Designing a minibinder against dihydroneopterin aldolase

The target is dihydroneopterin aldolase from Sphingomonadaceae.

Target sequence: MPLQLKAAADRRPAAAVEPRRIEMTQKIIVRDIRLAADIGVYAHEIGRLQALTVHVALQVLAQKSDRLADTIDYNVIVAHASALATQRIDLIETFAQRLALACLDHPPVLEVEVQVEKPGALANGMASAQVVMKAL

Starting binder sequence: DDDDDDDDDDDDDDEELEEDFEEFLKENKINNPPLRKFLKTKEGRKVWKILMKMFKKKEPPTFEELYKIIEAQNKLVAMVLKEEEKEEKKKQ

Structure prediction before any mutation:
Amino acid sequence: MPLQLKAAADRRPAAAVEPRRIEMTQKIIVRDIRLAADIGVYAHEIGRLQALTVHVALQVLAQKSDRLADTIDYNVIVAHASALATQRIDLIETFAQRLALACLDHPPVLEVEVQVEKPGALANGMASAQVVMKAL
Amino acid sequence: DDDDDDDDDDDDDDEELEEDFEEFLKENKINNPPLRKFLKTKEGRKVWKILMKMFKKKEPPTFEELYKIIEAQNKLVAMVLKEEEKEEKKKQ
């Protein structure tokens, strides 16, 4: 191996001397939010609360500082989901849509994905609805 | 009762909370019997008061208030799962 090859490897290329440009978006994921909700249209569901499992993934602008005020608090996401659970909503699709809208209404949020799972919906399986919304 | 709950801001708020609570239930058509039963408890009314501040009055909740909402929902979920377990045993 030529010695000059090792010396060339030690030198910084001119392109590496310039500041690197880093573009970043962040994803905040809140999984396994368990809710008791007034949901479902079948007779055995009416007048009862149903267990739901909700997952939320947010694509957000990176916070400017190590401060909660510069990002979205994931407990606020849980509070939105809990508030929706107190309202009568017929379909898990609608629940997912409304929760996605509530999350998207926070300024750092660029995209939201909500998945709502209803474990007792099928005798031999689980039904879920997934909504993706993006701020334009 | 916890050490601080009896002495906090609830005394004057309880009467106003009752009137606003019934209006809240009416306006939102909350007719689910187990949910109404929970929201009428002391704990449930504290949670409703927090939700009212968040969505009707546009006031952000404190971290303590957020944890109260989460804790209450965990209790409701446990109640639902317990009822579902009882129904499954009756079918056996």

All structures and binding effects described here are predicted by computer, not measured in a laboratory.

Trial 1. Binder Leu35 rests against target Thr86, while binder Ile69 grazes target Ala79 and Ser82. Should Leu35Asn with Ile69Glu be considered a predicted gain-of-binding variant? Result: No, it loses a great deal of binding. No reliable bound arrangement emerges. Polar side chains may suit this largely nonpolar surface poorly, though either mutation could be responsible. The starting binder remains the working design.

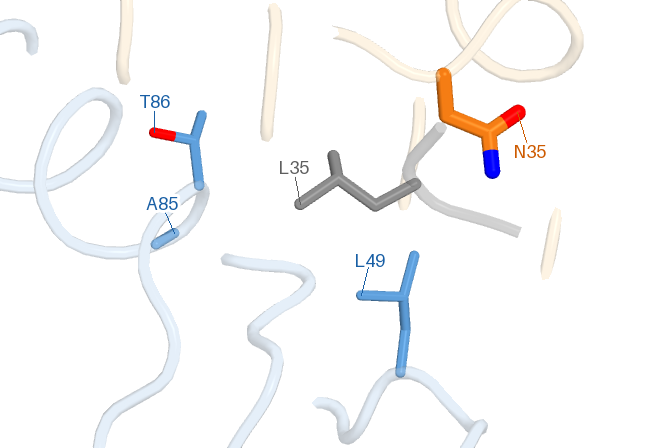
Leu35Asn, overlaid on the earlier pose near target Leu49, Ala85 and Thr86, with the old side chain gray, the new one orange and target residues blue. Here and below, any dashes link polar atoms that lie close in one sampled model; some don't hold up in repeat predictions, and the text doesn't count them.

Trial 2. Leu51, in the binder's third helix, touches target Ala83. If Leu51Met were the only difference from the working design, would predicted binding remain the same? Result: Yes, about the same. Methionine leans on target Thr86 instead, apparently trading one nonpolar contact for another. Leu51 stays.

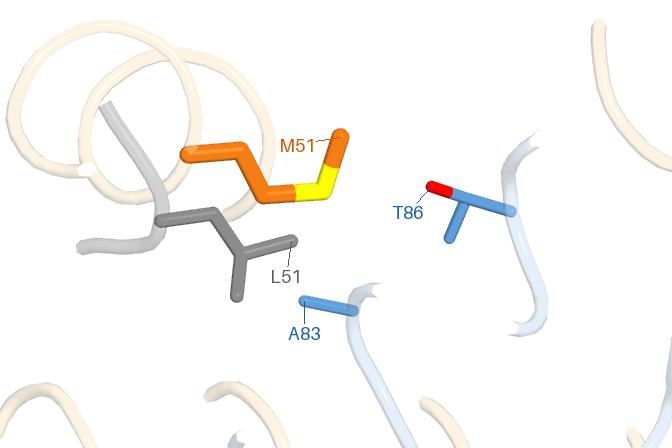
Leu51Met beside target Ala83 and Thr86.

Trial 3. In the binder's fourth helix, Leu66 lies against target Asn75, Val76 and Ala79, and Leu76 brushes target Ala36 and Leu49. Is Leu66Ile with Leu76Val predicted to be harmful or helpful? Result: Harmful, apparently. The variant cannot be placed on the target with confidence, so no contacts explain the loss. Both mutations are dropped.

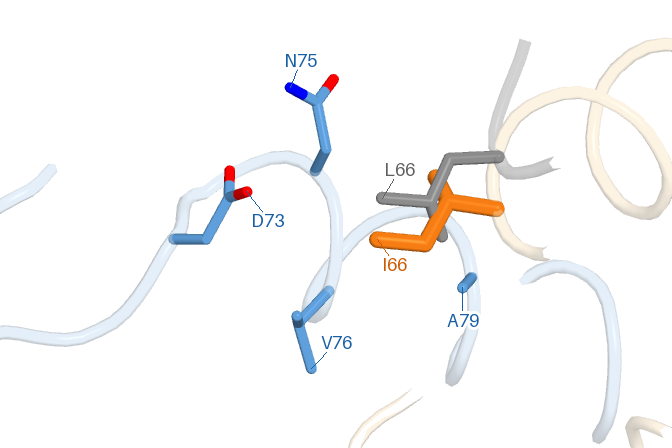
Leu66Ile with target Asp73, Asn75, Val76 and Ala79.

Trial 4. The same two binder leucines now change through Leu66Tyr and Leu76Val. Is this variant predicted to bind less or more avidly than the working design? Result: Less avidly. Tyr66 keeps target Val76 and Ala79 but not Asn75, and the binder's new valine meets target Ala36. Binder Met54 gains target His80, but binder Asn32 loses its hydrogen bond to target Asp38, and binder Pro33 leaves target Gly47. Leu76Val, shared with the previous trial, is a suspect but is never tested alone. Neither mutation is kept.

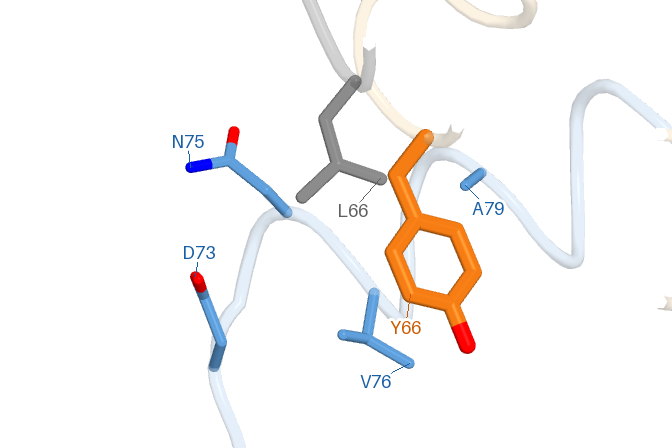
Leu66Tyr with target Asp73, Asn75, Val76 and Ala79.

Trial 5. Binder Lys29, in a loop, and Lys56, in the third helix, have no lasting target contact. Will Lys29Asn with Lys56Arg let the modelled binder engage the target more strongly? Result: Yes, more strongly. Asn29 hydrogen-bonds to the backbone of target Arg88 through both its own backbone and its side chain, while Arg56 stays unengaged. The loop attachment is the likelier cause, although the mutations are not separated. Both enter the working design.

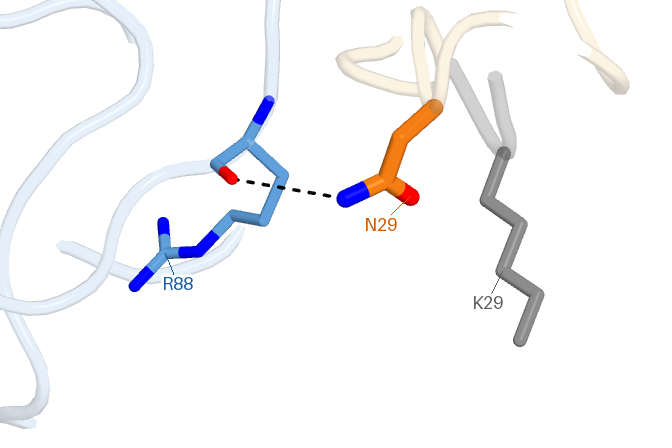
Lys29Asn beside target Arg88.

Trial 6. Binder Asp3 has no steady partner on the target, and binder Leu66 now touches target Asn75 and Ala79. Should Asp3Glu with Leu66Thr count as a predicted gain-of-binding variant? Result: Yes, it gains binding. Glu3 remains free, and Thr66 contacts Ala79. Binder Asn29 also settles against target Arg88, and binder Gln73 against target Ser82. The smaller threonine may let the helix seat better, though a role for Glu3 cannot be excluded. Both are carried forward.

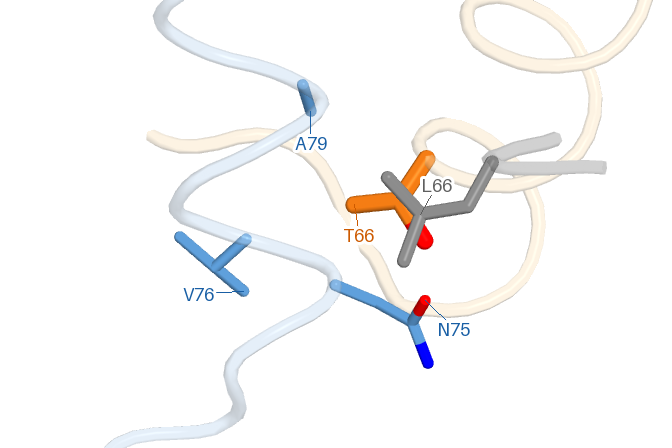
Leu66Thr with target Asn75, Val76 and Ala79.

Trial 7. Binder Asn29 holds target Arg88, and binder Val80 sits on target Leu49. With Asn29Val and Val80Ala as the only differences, would predicted binding remain the same? Result: No, it would fall sharply. Val29 merely skims target Thr86, while Ala80 still reaches Leu49. Binder Ile30 loses target Thr86 and Gln87, and binder Met54 loses target Ala83, despite new contacts around target Gly47 and Leu49. Valine's side chain cannot hydrogen-bond, which probably helps release the loop, but Ala80 may contribute. Both are discarded.

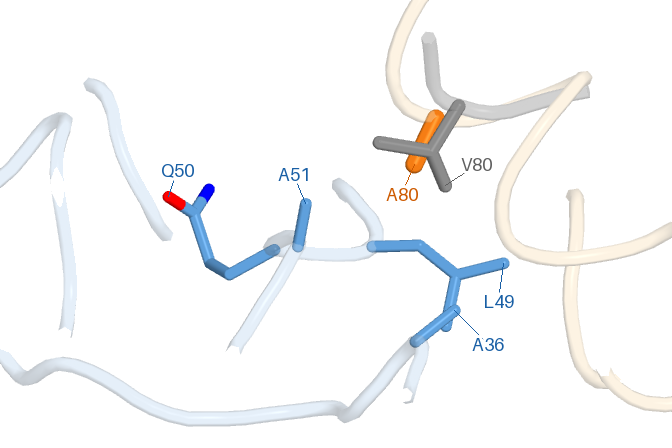
Val80Ala with target Ala36, Leu49, Gln50 and Ala51.

Trial 8. Binder Val77 covers Arg34, Leu35 and Ala36 on a target strand, and binder Glu84 just reaches target Ala51. Is Val77Leu with Glu84Lys harmful or helpful in the prediction? Result: Neither, apparently. Leu77 contacts Arg34 and Ala51, and Lys84 finds no steady partner. The strand surface seems to accept a larger nonpolar residue without rewarding it. The working design is unchanged.

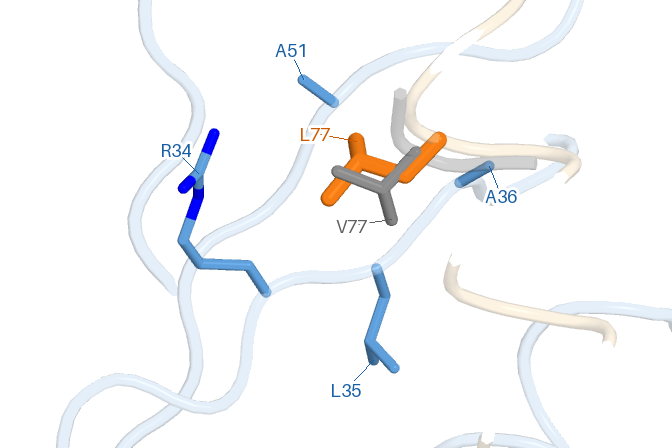
Val77Leu with target Arg34, Leu35, Ala36 and Ala51.

Trial 9. Binder Ile69, in the fourth helix, now rests on target Ser82. Is the Ile69Leu variant expected to bind less or more avidly than the working design? Result: More avidly. Leu69 lies against target Ala79 instead. Leucine branches farther from the backbone and favors helices, so it may fit this small nonpolar patch more comfortably. This single mutation earns the credit and joins the working design.

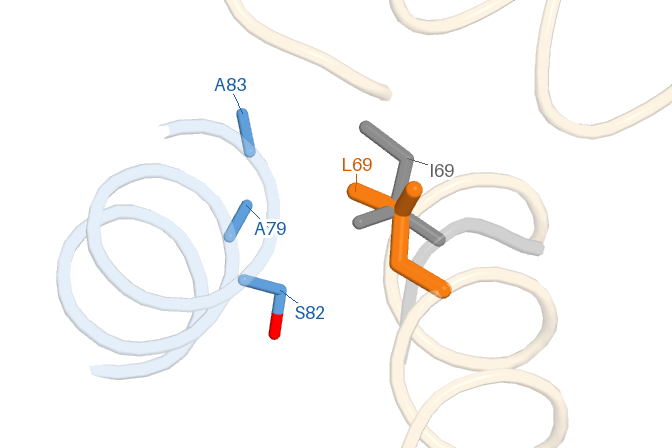
Ile69Leu with target Ala79, Ser82 and Ala83.

Trial 10. Binder Leu51 contacts target Ala83 and Thr86, and binder Phe55 contacts target Ala83 and Gln87. Will Leu51Met with Phe55Ile strengthen predicted engagement? Result: No, the binder engages far less strongly. Met51 keeps both partners, but Ile55 only grazes Gln87, and binder Asn28 loses its backbone hydrogen bond to that residue. Since Leu51Met was neutral on an earlier design, losing the broad aromatic ring is the likelier cause. Neither mutation is adopted.

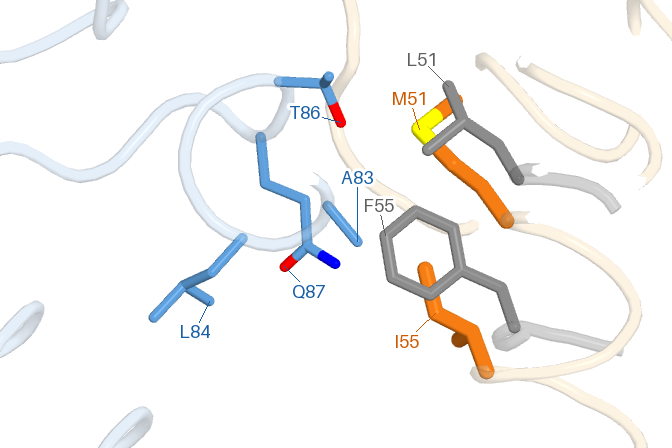
Leu51Met and Phe55Ile with target Ala83, Leu84, Thr86 and Gln87.

Trial 11. Binder Val77 lies over target Arg34, Leu35 and Ala36, and binder Glu87 forms a salt bridge with target Arg48. Is Val77Met with Glu87Asp a predicted gain-of-binding variant? Result: No, binding is about neutral. Met77 touches target Leu35 and Ala51. Asp87 preserves the bridge, and binder Glu83 also pairs with Arg48. Keeping both nonpolar bulk and negative charge seems sufficient. The working design stands.

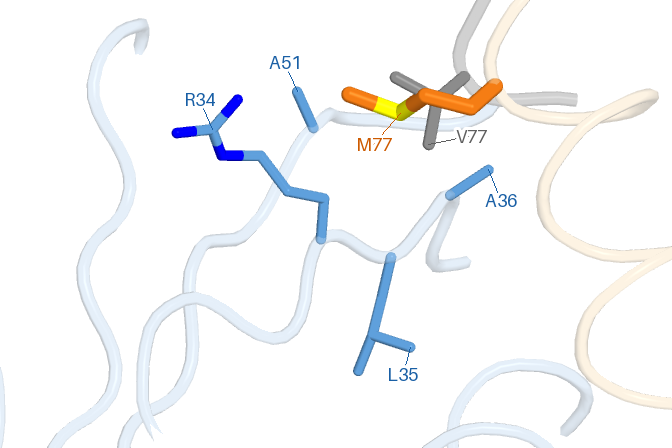
Val77Met with target Arg34, Leu35, Ala36 and Ala51.

Trial 12. The same strand contact and salt bridge are the sites of binder mutations Val77Gly and Glu87Leu. With only these differences, would predicted binding remain the same? Result: No, it would decrease. Gly77 hardly meets target Ala36, and Leu87 only brushes target Arg48. Lost packing, lost charge pairing or glycine's tendency to loosen a helix could each matter. Both are dropped.

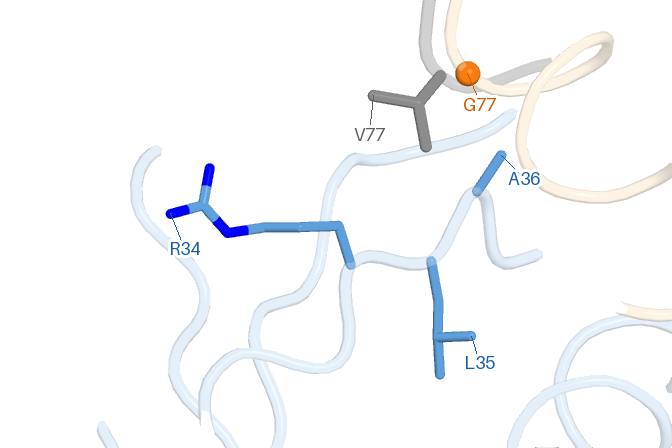
Val77Gly with target Arg34, Leu35 and Ala36.

Trial 13. Binder Met54 spans target Ala79 and Ala83, and binder Thr66 now touches target Asn75 and Ala79. Is Met54Thr with Thr66Leu predicted to harm or help? Result: It apparently does great harm. Leu66 keeps those partners, but Thr54 has no lasting contact. Binder Asn28 and Ile30 lose their hold around target Thr86 and Gln87, although binder Pro34 gains target Leu49. Threonine is probably too short to replace methionine, and restoring Leu66 may add to the loss. Neither is retained.

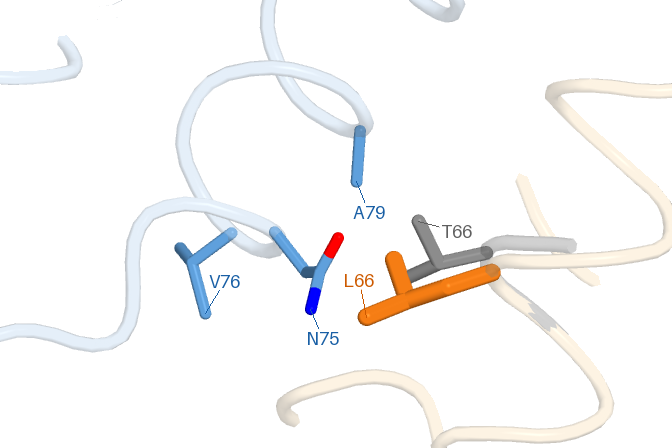
Thr66Leu with target Asn75, Val76 and Ala79.

Trial 14. Binder Met79, in the fourth helix, makes only glancing contact with target Leu49. Should the Met79Trp variant bind less or more avidly, according to the prediction? Result: Far less avidly. No dependable complex is obtained. The large, rigid ring may crowd the interface or disturb the binder's fold, but there are no contacts to settle which. Met79 stays.

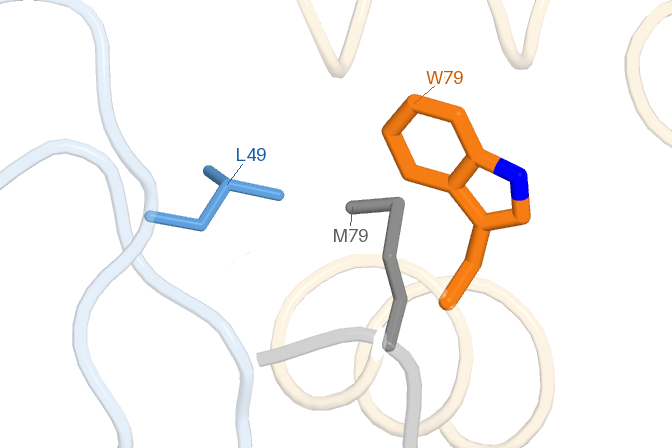
Met79Trp, overlaid on the earlier pose beside target Leu49.

Trial 15. Binder Glu83 has no steady target contact, while binder Glu87 pairs with target Arg48. Will Glu83Asp with Glu87Asp let the modelled binder engage more strongly? Result: No, about as strongly. Asp87 maintains the salt bridge, and Asp83 lightly touches Arg48. The long, flexible arginine can presumably reach an acid of either length. The glutamates remain.

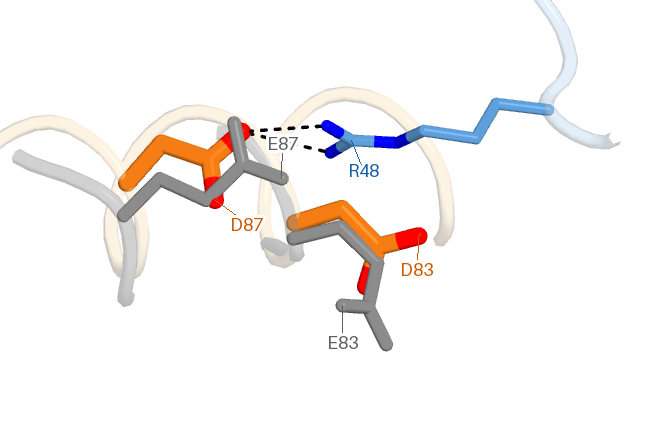
Glu87Asp and Glu83Asp beside target Arg48.

Trial 16. Binder Phe55 covers target Ala83 and Gln87, and binder Glu87 bridges to target Arg48. Should Phe55Lys with Glu87Lys be considered a predicted gain-of-binding variant? Result: No, it loses binding heavily. Lys55 has no stable contact, and Lys87 brings positive charge close to Arg48. Binder residues 28 to 30 lose contacts with target Gln87 and Arg88, while binder Pro34 gains target Leu49. Lost aromatic packing and charge repulsion may both contribute. Both mutations are rejected.

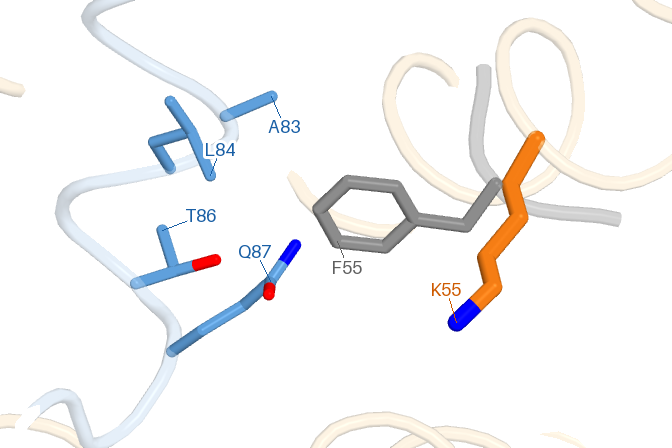
Phe55Lys with target Ala83, Leu84, Thr86 and Gln87.

Trial 17. Binder loop residue Asn32 nestles against target Asp38 and Leu49, hydrogen-bonding to Asp38 and the backbone of target Arg48. If Asn32His were the only difference, would predicted binding remain the same? Result: No, it would drop steeply. His32 touches all these residues but exchanges the original hydrogen bonds for a bond to the Leu49 backbone, and binder Pro33 leaves target Gly47. The ring seems unable to reproduce the compact amide's geometry. Asn32 stays.

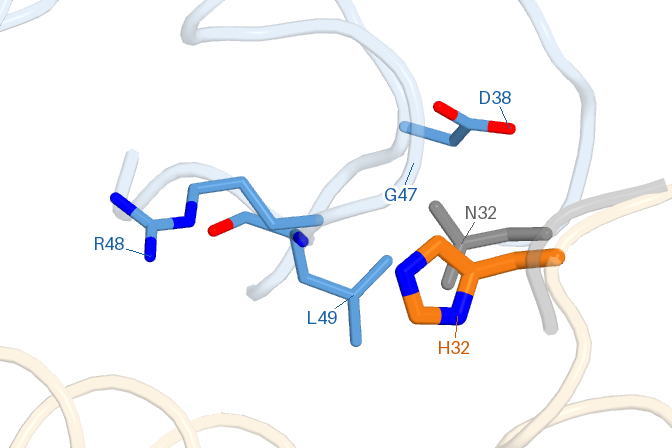
Asn32His with target Asp38, Gly47, Arg48 and Leu49.

Trial 18. Asn28, in the binder's first helix, hydrogen-bonds through its backbone to target Gln87. Is Asn28Gln predicted to be harmful or helpful? Result: Neither, apparently. Gln28 keeps that bond and adds a side-chain hydrogen bond to Gln87. The addition may do little more than replace bonds to water. The mutation is not adopted.

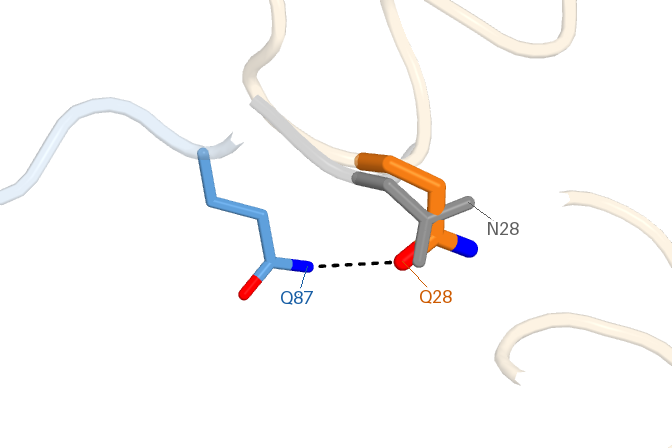
Asn28Gln beside target Gln87.

Trial 19. Binder Val77 rests on target Arg34, Leu35 and Ala36, and binder Glu87 pairs with target Arg48. Is the variant with Val77Ala and Glu87Gln expected to bind less or more avidly? Result: Less avidly. Ala77 scarcely reaches Ala36, and Gln87 only skims Arg48. Alanine suits helices, so reduced packing or lost charge is a likelier explanation than helix disruption, though the two remain entangled. Both are dropped.

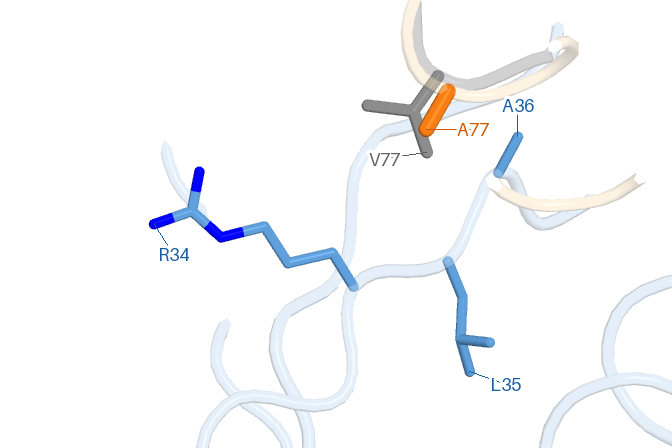
Val77Ala with target Arg34, Leu35 and Ala36.

The best design overall comes from trial 9 and carries Asp3Glu, Lys29Asn, Lys56Arg, Leu66Thr and Ile69Leu. It is predicted to bind far better than the starting binder, with a confidently modelled interface.

Final binder sequence: DDEDDDDDDDDDDDEELEEDFEEFLKENNINNPPLRKFLKTKEGRKVWKILMKMFRKKEPPTFEETYKLIEAQNKLVAMVLKEEEKEEKKKQ

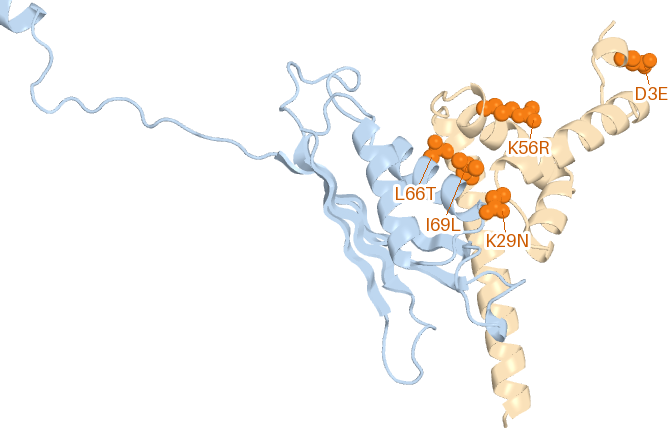
The whole final complex, with the target pale blue, the binder pale orange and side chains that differ from the start as orange spheres.

Against the target helix bearing Ala79, Ala83 and Thr86, the predictions favor nonpolar binder side chains: leucine at 35 and 69, leucine or methionine at 51, methionine at 54 and phenylalanine at 55, with a compact threonine at 66. At the loops, they favor binder Asn29 for the backbone of target Arg88, and binder Asn32 for target Asp38 and the Arg48 backbone. Over the target strands, they favor valine, leucine or methionine at binder 77, with Leu76 and Val80 retained. Binder Gln73 hydrogen-bonds to the backbones of target Ala36 and Ser82 but is never varied. Target Arg48 is best met by either acid at binder 87.

The clearest predicted things to avoid are histidine at binder 32 and tryptophan at binder 79. Paired mutations also argue, less directly, against polar residues at binder 35 and 69, losing Asn29, Met54 or Phe55, shrinking residues 76, 77 or 80, and removing or reversing the charge at 87.